Editing a nanobody against a DUF1841 family protein

The target was a DUF1841 family protein from Thermoanaerobacterales, possibly a single domain of it: MSNKYLRKSLLQVINNQIRNNDPPCTKQTFERLVKTSYPQKRAKEMIAAVLIEEMFYIMKQNKPFDEESFCKKLNDLG

The starting nanobody, numbered sequentially along its chain, was: QVQLQESGGGLVQAGGSLRLSCTYSGQTYSIYAMGWFRQAPGKERETVATINIILGIAQYADAVKGRFTISRDNAKDTVYLEMNSLKPEDTAVYYCASQRFRRSSSPWSNWGQGTQVTVSS

Structure prediction before any mutation:
């Protein structure tokens, strides 16, 4: 299976979250990372890595998406 | 908001097949998962199948494993439930529902109106 389609899908999700400020923590984290000298592309990749980890975790635990957990992990980046 | 519309229900004999469709529209950017649920008269609503539409990974209730397949077509904003080897106990109103990135503990938050599936013996 090619992971390039998954990477593209995840980056599209991150772009949508930033554009819509939804959840707010994604845009806040993106702006913080860029302000602290990460290139925009790398900042989005760092956020996407947290998102995919969270989705696998909730899927393995048979849980709905946990915005609070996701945002806590984003706060630890950078 | 997100709007969901089911279609494809009907009357079918035992052993037969049906394909249900659920089209979603509105603020679809926040959806990460879709699910099919069913409710028979006098019974509680139960999960049939779910799919993470980002990852493409599906999960199924034990009662339908090997007989039902959930799939997605992200280009059409549609998920399907292909039901094979139908049994009278599959008779129910089938609902689709969505999960969004917005809530930490919310279960499925947006629901369709339902489509009747009746399986005769």
């Amino acid at each position: 299976m090619s992971n390039k389609y998954l990477r593209k899908s995840l980056l599209q999700v991150i772009n949508n979250q930033i554009r819509n400020n939804d959840p707010p923590c994604t845009k806040q984290t993106f702006e913080r990372l860029v302000k602290t000298s990460y290139p925009q592309k790398r900042a989005k990749e760092m956020i996407a890595a947290v998102l995919i980890e969270e989705m696998f975790y909730i899927m393995k635990q048979n849980k709905p998406f946990d915005e609070e957990s996701f945002c806590k992990k984003l706060n630890d980046l950078g | 908001q997100v709007q969901l519309q089911e279609s494809g229900g009907g009357l079918v004999q035992a052993g037969g097949s049906l394909r249900l469709s659920c089209t979603y529209s509105g603020q679809t950017y926040s959806i990460y998962a879709m699910g099919w649920f069913r409710q028979a008269p006098g019974k509680e609503r139960e999960t049939v199948a779910t799919i993470n539409i980002i990852l493409g990974i599906a999960q199924y209730a034990d009662a339908v494993k090997g007989r039902f397949t959930i799939s997605r077509d992200n280009a059409k904003d549609t998920v399907y439930l292909e039901m094979n080897s139908l049994k009278p106990e599959d008779t129910a109103v089938y609902y689709c529902a969505s999960q969004r990135f917005r809530r930490s503990s919310s279960p499925w938050s947006n629901w369709g109106q339902g489509t009747q599936v009746t399986v005769s013996s």

All structures and binding effects described here were computed, and none should be taken as an experimental measurement.

The first variant changed Met34 to Ile in the binder's CDR1 and was predicted to improve binding. Neither side chain made steady contact with the target, and binder Gln59 lost its hydrogen bond to the backbone of target Met59, so the contacts did not explain the gain. The variant became the reference, the best design so far and the base for further edits.

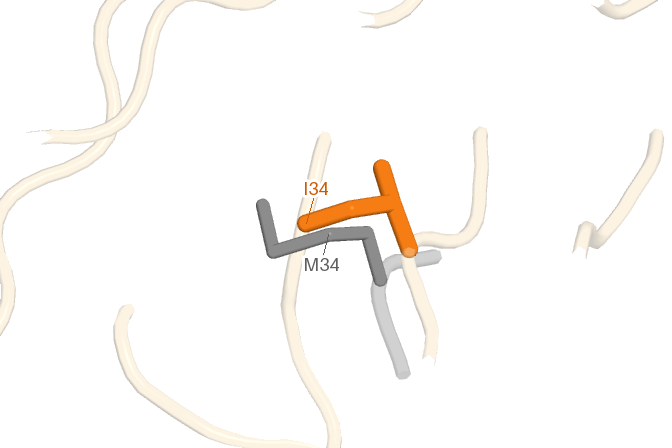
Met34 to Ile, with the old side chain in gray, the new one in orange and no target residue near enough to be drawn in blue. Throughout, dashed lines are the polar contacts of just the one model drawn; a bond that most other predictions lack is treated as absent in the text.

Changing Ile54 to Phe in CDR2 lowered predicted affinity. Isoleucine had rested against target Val13 and Met55, and the ring reached Ser9 and Leu10 as well. However, binder Leu55 lost contact with target Met55, and binder Tyr29 lost a hydrogen bond to target Asp22. The larger side chain may have displaced better interactions than it made, and Ile54 stayed.

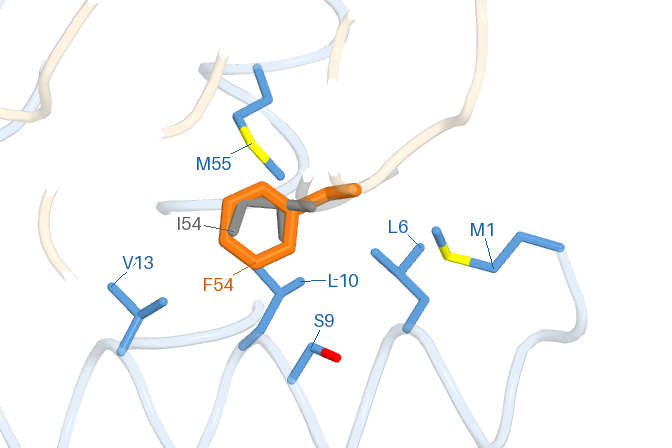
Ile54 to Phe, with target Ser9, Leu10, Val13 and Met55.

With Ile54 to Val, predicted affinity was about the same. Valine, one carbon smaller, kept the hydrophobic contacts with target Val13 and Met55, and its backbone formed a hydrogen bond to target Ser9. That bond brought no clear advantage, and the reference was unchanged.

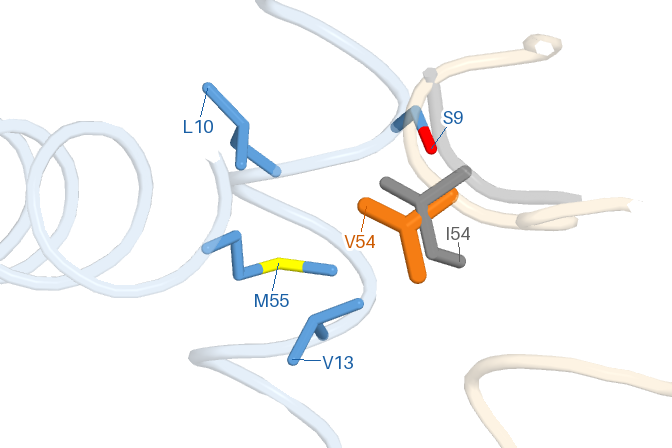
Ile54 to Val, with target Ser9, Leu10, Val13 and Met55.

Pro107 to Ile, in CDR3, left predicted binding essentially unchanged. Proline had only grazed target Pro64, whereas isoleucine lay against both Asn62 and Pro64 in that loop. The wider contact did not translate into a gain, so the edit was set aside.

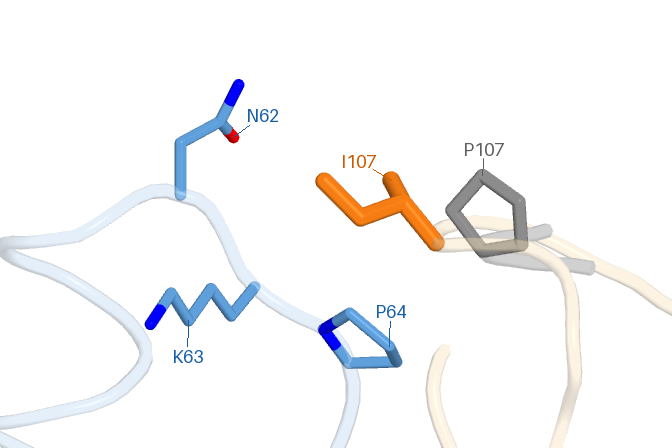
Pro107 to Ile, with target Asn62, Lys63 and Pro64.

The modelled interface improved with Gly56 to Phe in CDR2. Glycine, which lacks a side chain, had made no lasting contact, while the ring met Met1, Tyr5 and Ser9 near the target's N-terminus. Binder Tyr32 also gained contact with target Met55, and the backbone of binder Ile54 hydrogen-bonded to target Ser9. The ring probably covered unused surface and helped seat its neighbours. This variant became the reference.

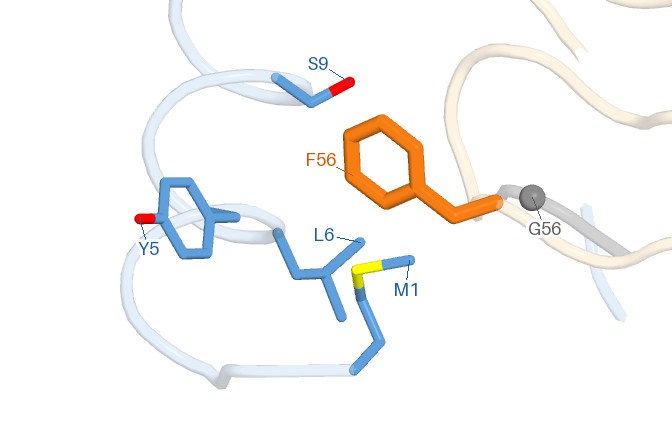
Gly56 to Phe, with target Met1, Tyr5, Leu6 and Ser9.

Next door in CDR2, Ile57 to Trp was predicted to impair binding. Isoleucine had touched Phe56 and Met59 on a target helix, but tryptophan kept only Met59. New contacts from binder Arg103 to target Glu67 and from binder Pro107 to target Pro64 did not compensate. The double ring may have been too bulky for this spot, and it was not kept.

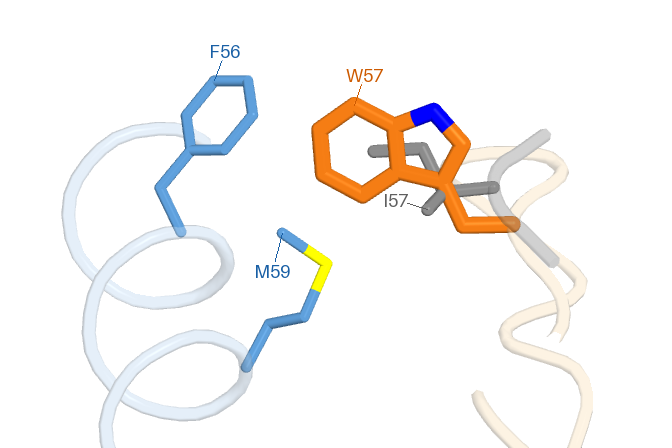
Ile57 to Trp, with target Phe56 and Met59.

Ser104 to Trp in CDR3 made little difference to predicted affinity. Serine had just brushed target Pro64, and tryptophan found no steady partner. A large hydrophobic side chain generally helps only when it has a surface to cover, which it seemed to lack here. Ser104 remained.

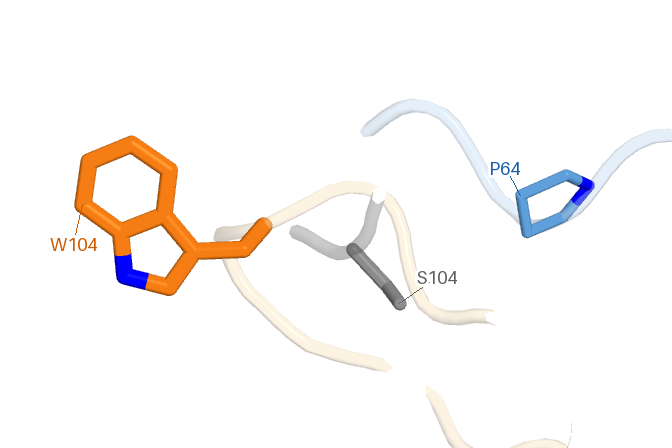
Ser104 to Trp, with target Pro64.

Replacing Tyr32 with Ala in CDR1 made the modelled interface deteriorate sharply. Tyrosine had lain against target Met55, Ile58 and Phe65 and hydrogen-bonded to the Phe65 backbone, and alanine did none of this. The binder's CDR2 also lost contacts with target Ser9 and Phe56, while CDR3 picked up others, including a salt bridge from Arg100 to target Asp22. This rearrangement suggested that the ring helped position the whole binder. Tyr32 was retained.

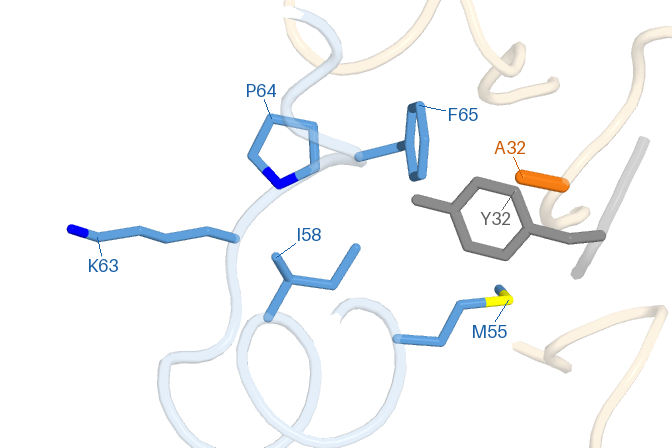
Tyr32 to Ala, with target Met55, Ile58, Pro64 and Phe65.

Pro107 to Ile was tried again, now with Phe56 in the binder, and predicted affinity was higher. Isoleucine sat against target Asn62, replacing proline's faint contact with Pro64. The contacts did not show why a previously neutral edit now helped, although the altered CDR2 may have changed how the binder sat. Ile107 was carried forward in the new reference.

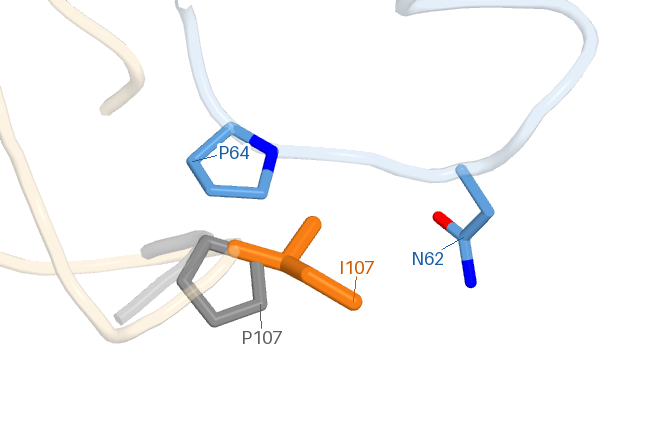
Pro107 to Ile, with target Asn62 and Pro64.

Changing the binder's Phe56 to Thr was predicted to impair binding. The small polar side chain kept none of the ring's contacts with target Met1, Tyr5 and Ser9. Binder Ile54 also lost its backbone hydrogen bond to target Ser9, and binder Ile57 parted from the target's own Phe56. This supported the idea that the ring steadied CDR2, and the phenylalanine stayed.

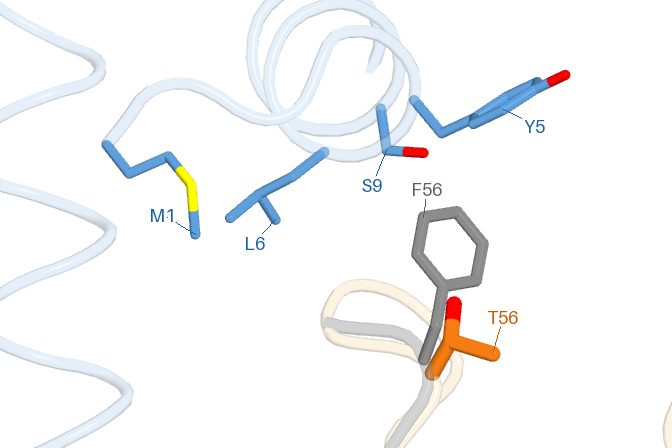
Binder Phe56 to Thr, with target Met1, Tyr5, Leu6 and Ser9.

Predicted affinity fell with Arg103 to Leu in CDR3. Arginine had only skimmed target Phe65 and Glu67, while leucine settled against Glu67, and binder Ile107 gained contact with target Lys63. With target Glu67 and Glu68 both nearby, a positive charge probably suited this acidic patch better than a hydrocarbon did. Arg103 was kept.

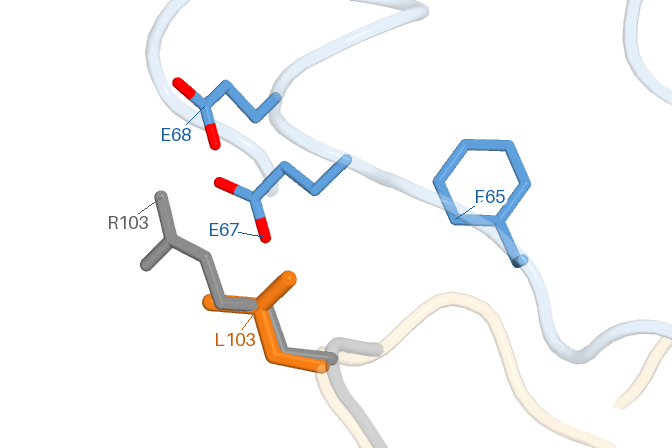
Arg103 to Leu, with target Phe65, Glu67 and Glu68.

Tyr29 to Phe in CDR1 also lowered predicted affinity. The ring still lay against target Asn16 and Asn20, but the contact and hydrogen bond with target Asp22 disappeared. Because the two side chains differ only by a hydroxyl, that group was the likely source of tyrosine's advantage on this polar surface. The reference kept Tyr29.

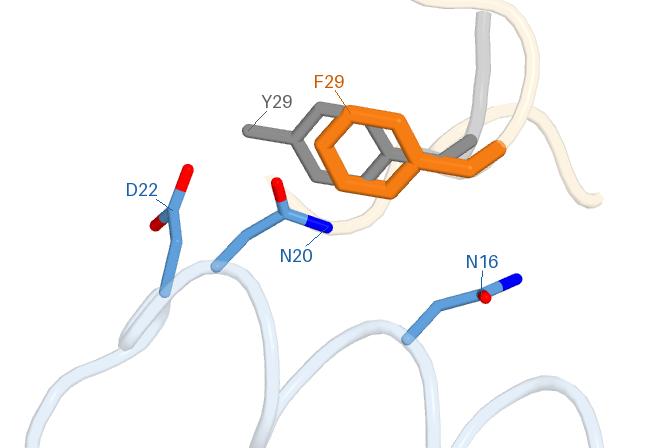
Tyr29 to Phe, with target Asn16, Asn20 and Asp22.

When the binder's Phe56 was changed to Tyr, the modelled interface deteriorated. Tyrosine lost the contacts with target Met1 and Tyr5 and only brushed Ser9. Its hydroxyl may have been hard to accommodate, since burying a polar group without a partner is costly. An aromatic ring alone was apparently not enough, and the edit was dropped.

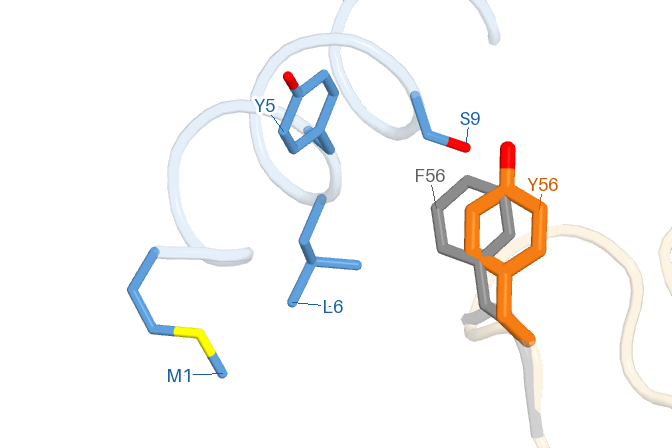
Binder Phe56 to Tyr, with target Met1, Tyr5, Leu6 and Ser9.

Ser104 to Ala had no clear effect on predicted binding. Like serine, alanine made only glancing contact with target Pro64, though binder Ile107 gained contacts with target Lys63 and Pro64. With both a smaller and a much larger replacement proving neutral, position 104 appeared to contribute little. The reference did not change.

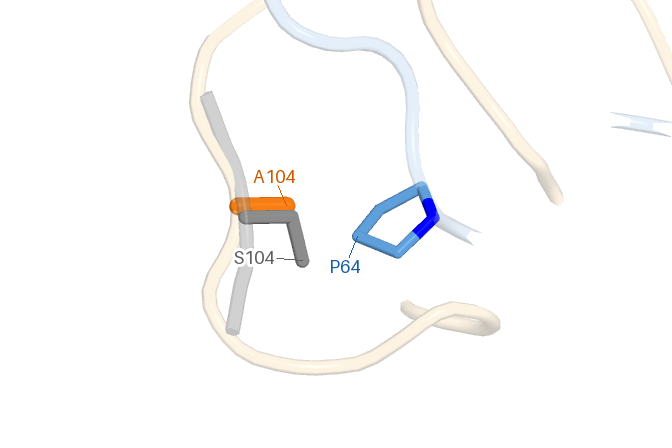
Ser104 to Ala, with target Pro64.

Ile54 to Val, repeated on a binder that now carried Phe56 and Ile107, was predicted to improve binding. Both residues touched target Val13 and Met55 and made the backbone hydrogen bond to target Ser9, so the contacts offered no explanation. One possibility was that the smaller side chain fitted more easily once a ring lay nearby in CDR2. The variant became the reference.

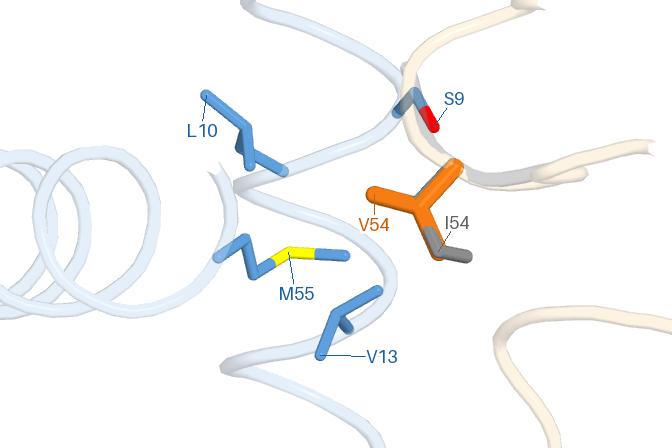
Ile54 to Val in the later reference, with target Ser9, Leu10, Val13 and Met55.

Val54 to Trp caused a large drop in predicted affinity. Tryptophan spread over target Ser9, Leu10 and Val13 but gave up Met55 and the backbone hydrogen bond to Ser9. Binder Leu55 lost target Ile52, and binder Ile107 lost target Asn62, despite new contacts elsewhere with target Met59 and Glu67. Together with the phenylalanine result, this pointed to a site too tight for aromatic rings. Val54 stayed.

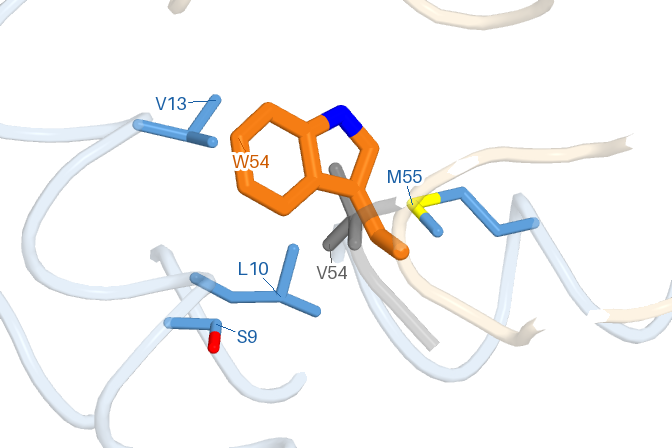
Val54 to Trp, with target Ser9, Leu10, Val13 and Met55.

Predicted binding was much the same after Ile57 to Phe. The ring kept target Met59 but not target Phe56, and binder Tyr32 lost contact with target Ile58 and Phe65. The contacts did not explain why these losses were tolerated. Since tryptophan had also lost target Phe56, its poorer result probably involved something more, such as its size. Ile57 remained in the reference.

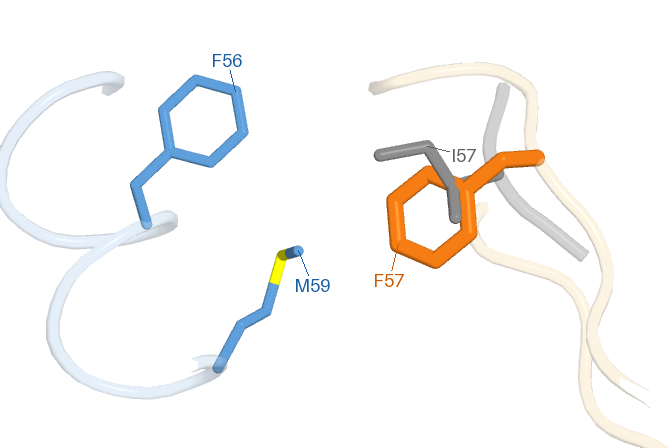
Ile57 to Phe, with target Phe56 and Met59.

Phe101 to His in CDR3 was predicted to impair binding severely. Phenylalanine had nestled among target Val13, Leu51, Met55 and Phe65. Histidine kept only Phe65 of these, lying instead against target Asp22 and Pro23 and hydrogen-bonding to the Asp22 backbone, while binder Val54 gained target Leu10. The polar ring seemed to have left a hydrophobic pocket unfilled, a loss that the new hydrogen bond could not repay. Phe101 was retained.

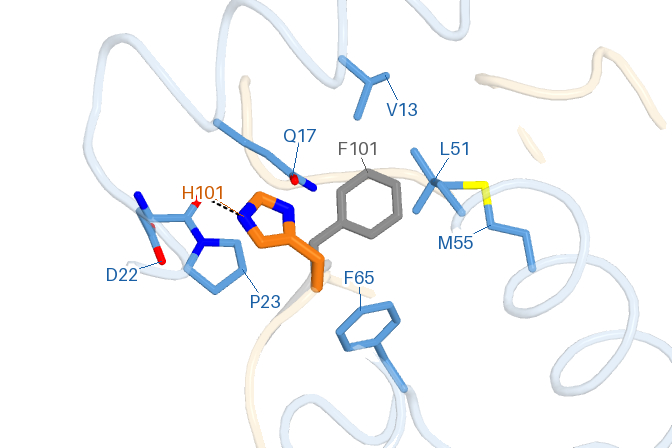
Phe101 to His, with target Val13, Asp22, Pro23, Leu51, Met55 and Phe65.

Tyr32 to Phe left predicted affinity about level. Both rings lay against target Met55, Ile58 and Phe65, and binder Arg103 gained a backbone hydrogen bond to target Glu67. In this reference, Tyr32 already lacked its earlier hydrogen bond to the Phe65 backbone. Set beside the alanine result, this suggested that the ring mattered and the hydroxyl was dispensable. The edit was not adopted.

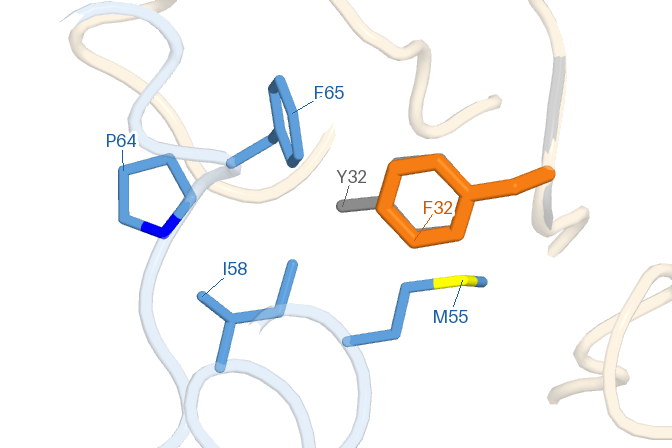
Tyr32 to Phe, with target Met55, Ile58, Pro64 and Phe65.

The best design overall combined Met34 to Ile, Ile54 to Val, Gly56 to Phe and Pro107 to Ile. It was predicted to bind far better than the starting nanobody, and its interface was modelled with confidence.

Its sequence was: QVQLQESGGGLVQAGGSLRLSCTYSGQTYSIYAIGWFRQAPGKERETVATINIVLFIAQYADAVKGRFTISRDNAKDTVYLEMNSLKPEDTAVYYCASQRFRRSSSIWSNWGQGTQVTVSS

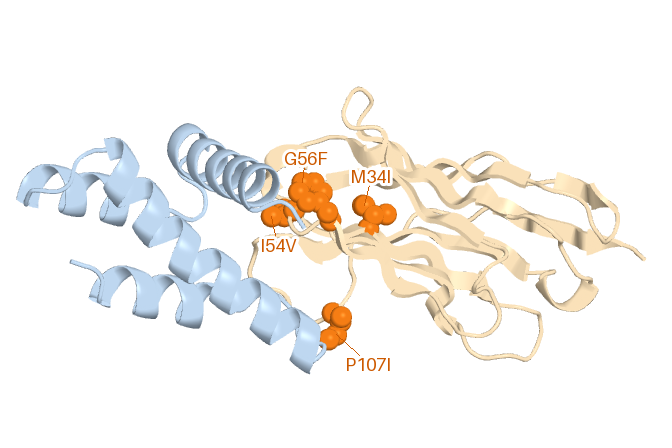
The final complex, with the target in pale blue, the binder in pale orange and the side chains that differ from the start as orange spheres.

Against this target, the predictions favored hydrophobic side chains on the surface around its Val13, Met55 and Phe65. Binder position 101 called for phenylalanine over polar histidine, and position 32 for an aromatic ring, either tyrosine or phenylalanine. In CDR2, the favored pattern was a compact valine at 54 and phenylalanine at 56, against target Tyr5 and Ser9. Binder Leu55, which was never edited, and Ile57 covered target Phe56 and Met59.

Around that core, the predictions favored matching the target's polar groups, with binder Tyr29 hydrogen-bonding to target Asp22 and binder Arg103 forming a salt bridge with target Glu68 in the final model. Isoleucine was preferred at 107, beside target Asn62 and Lys63, and at 34, for reasons the contacts did not reveal. Position 104 was indifferent to the replacements tried, and the gains at 54 and 107 appeared only after other edits were in place. The changes to avoid, according to the predictions, were aromatic bulk at 54, tryptophan at 57, threonine or tyrosine at 56, losing the hydroxyl at 29 or the charge at 103, and especially removing the ring at 32 or making the ring at 101 polar.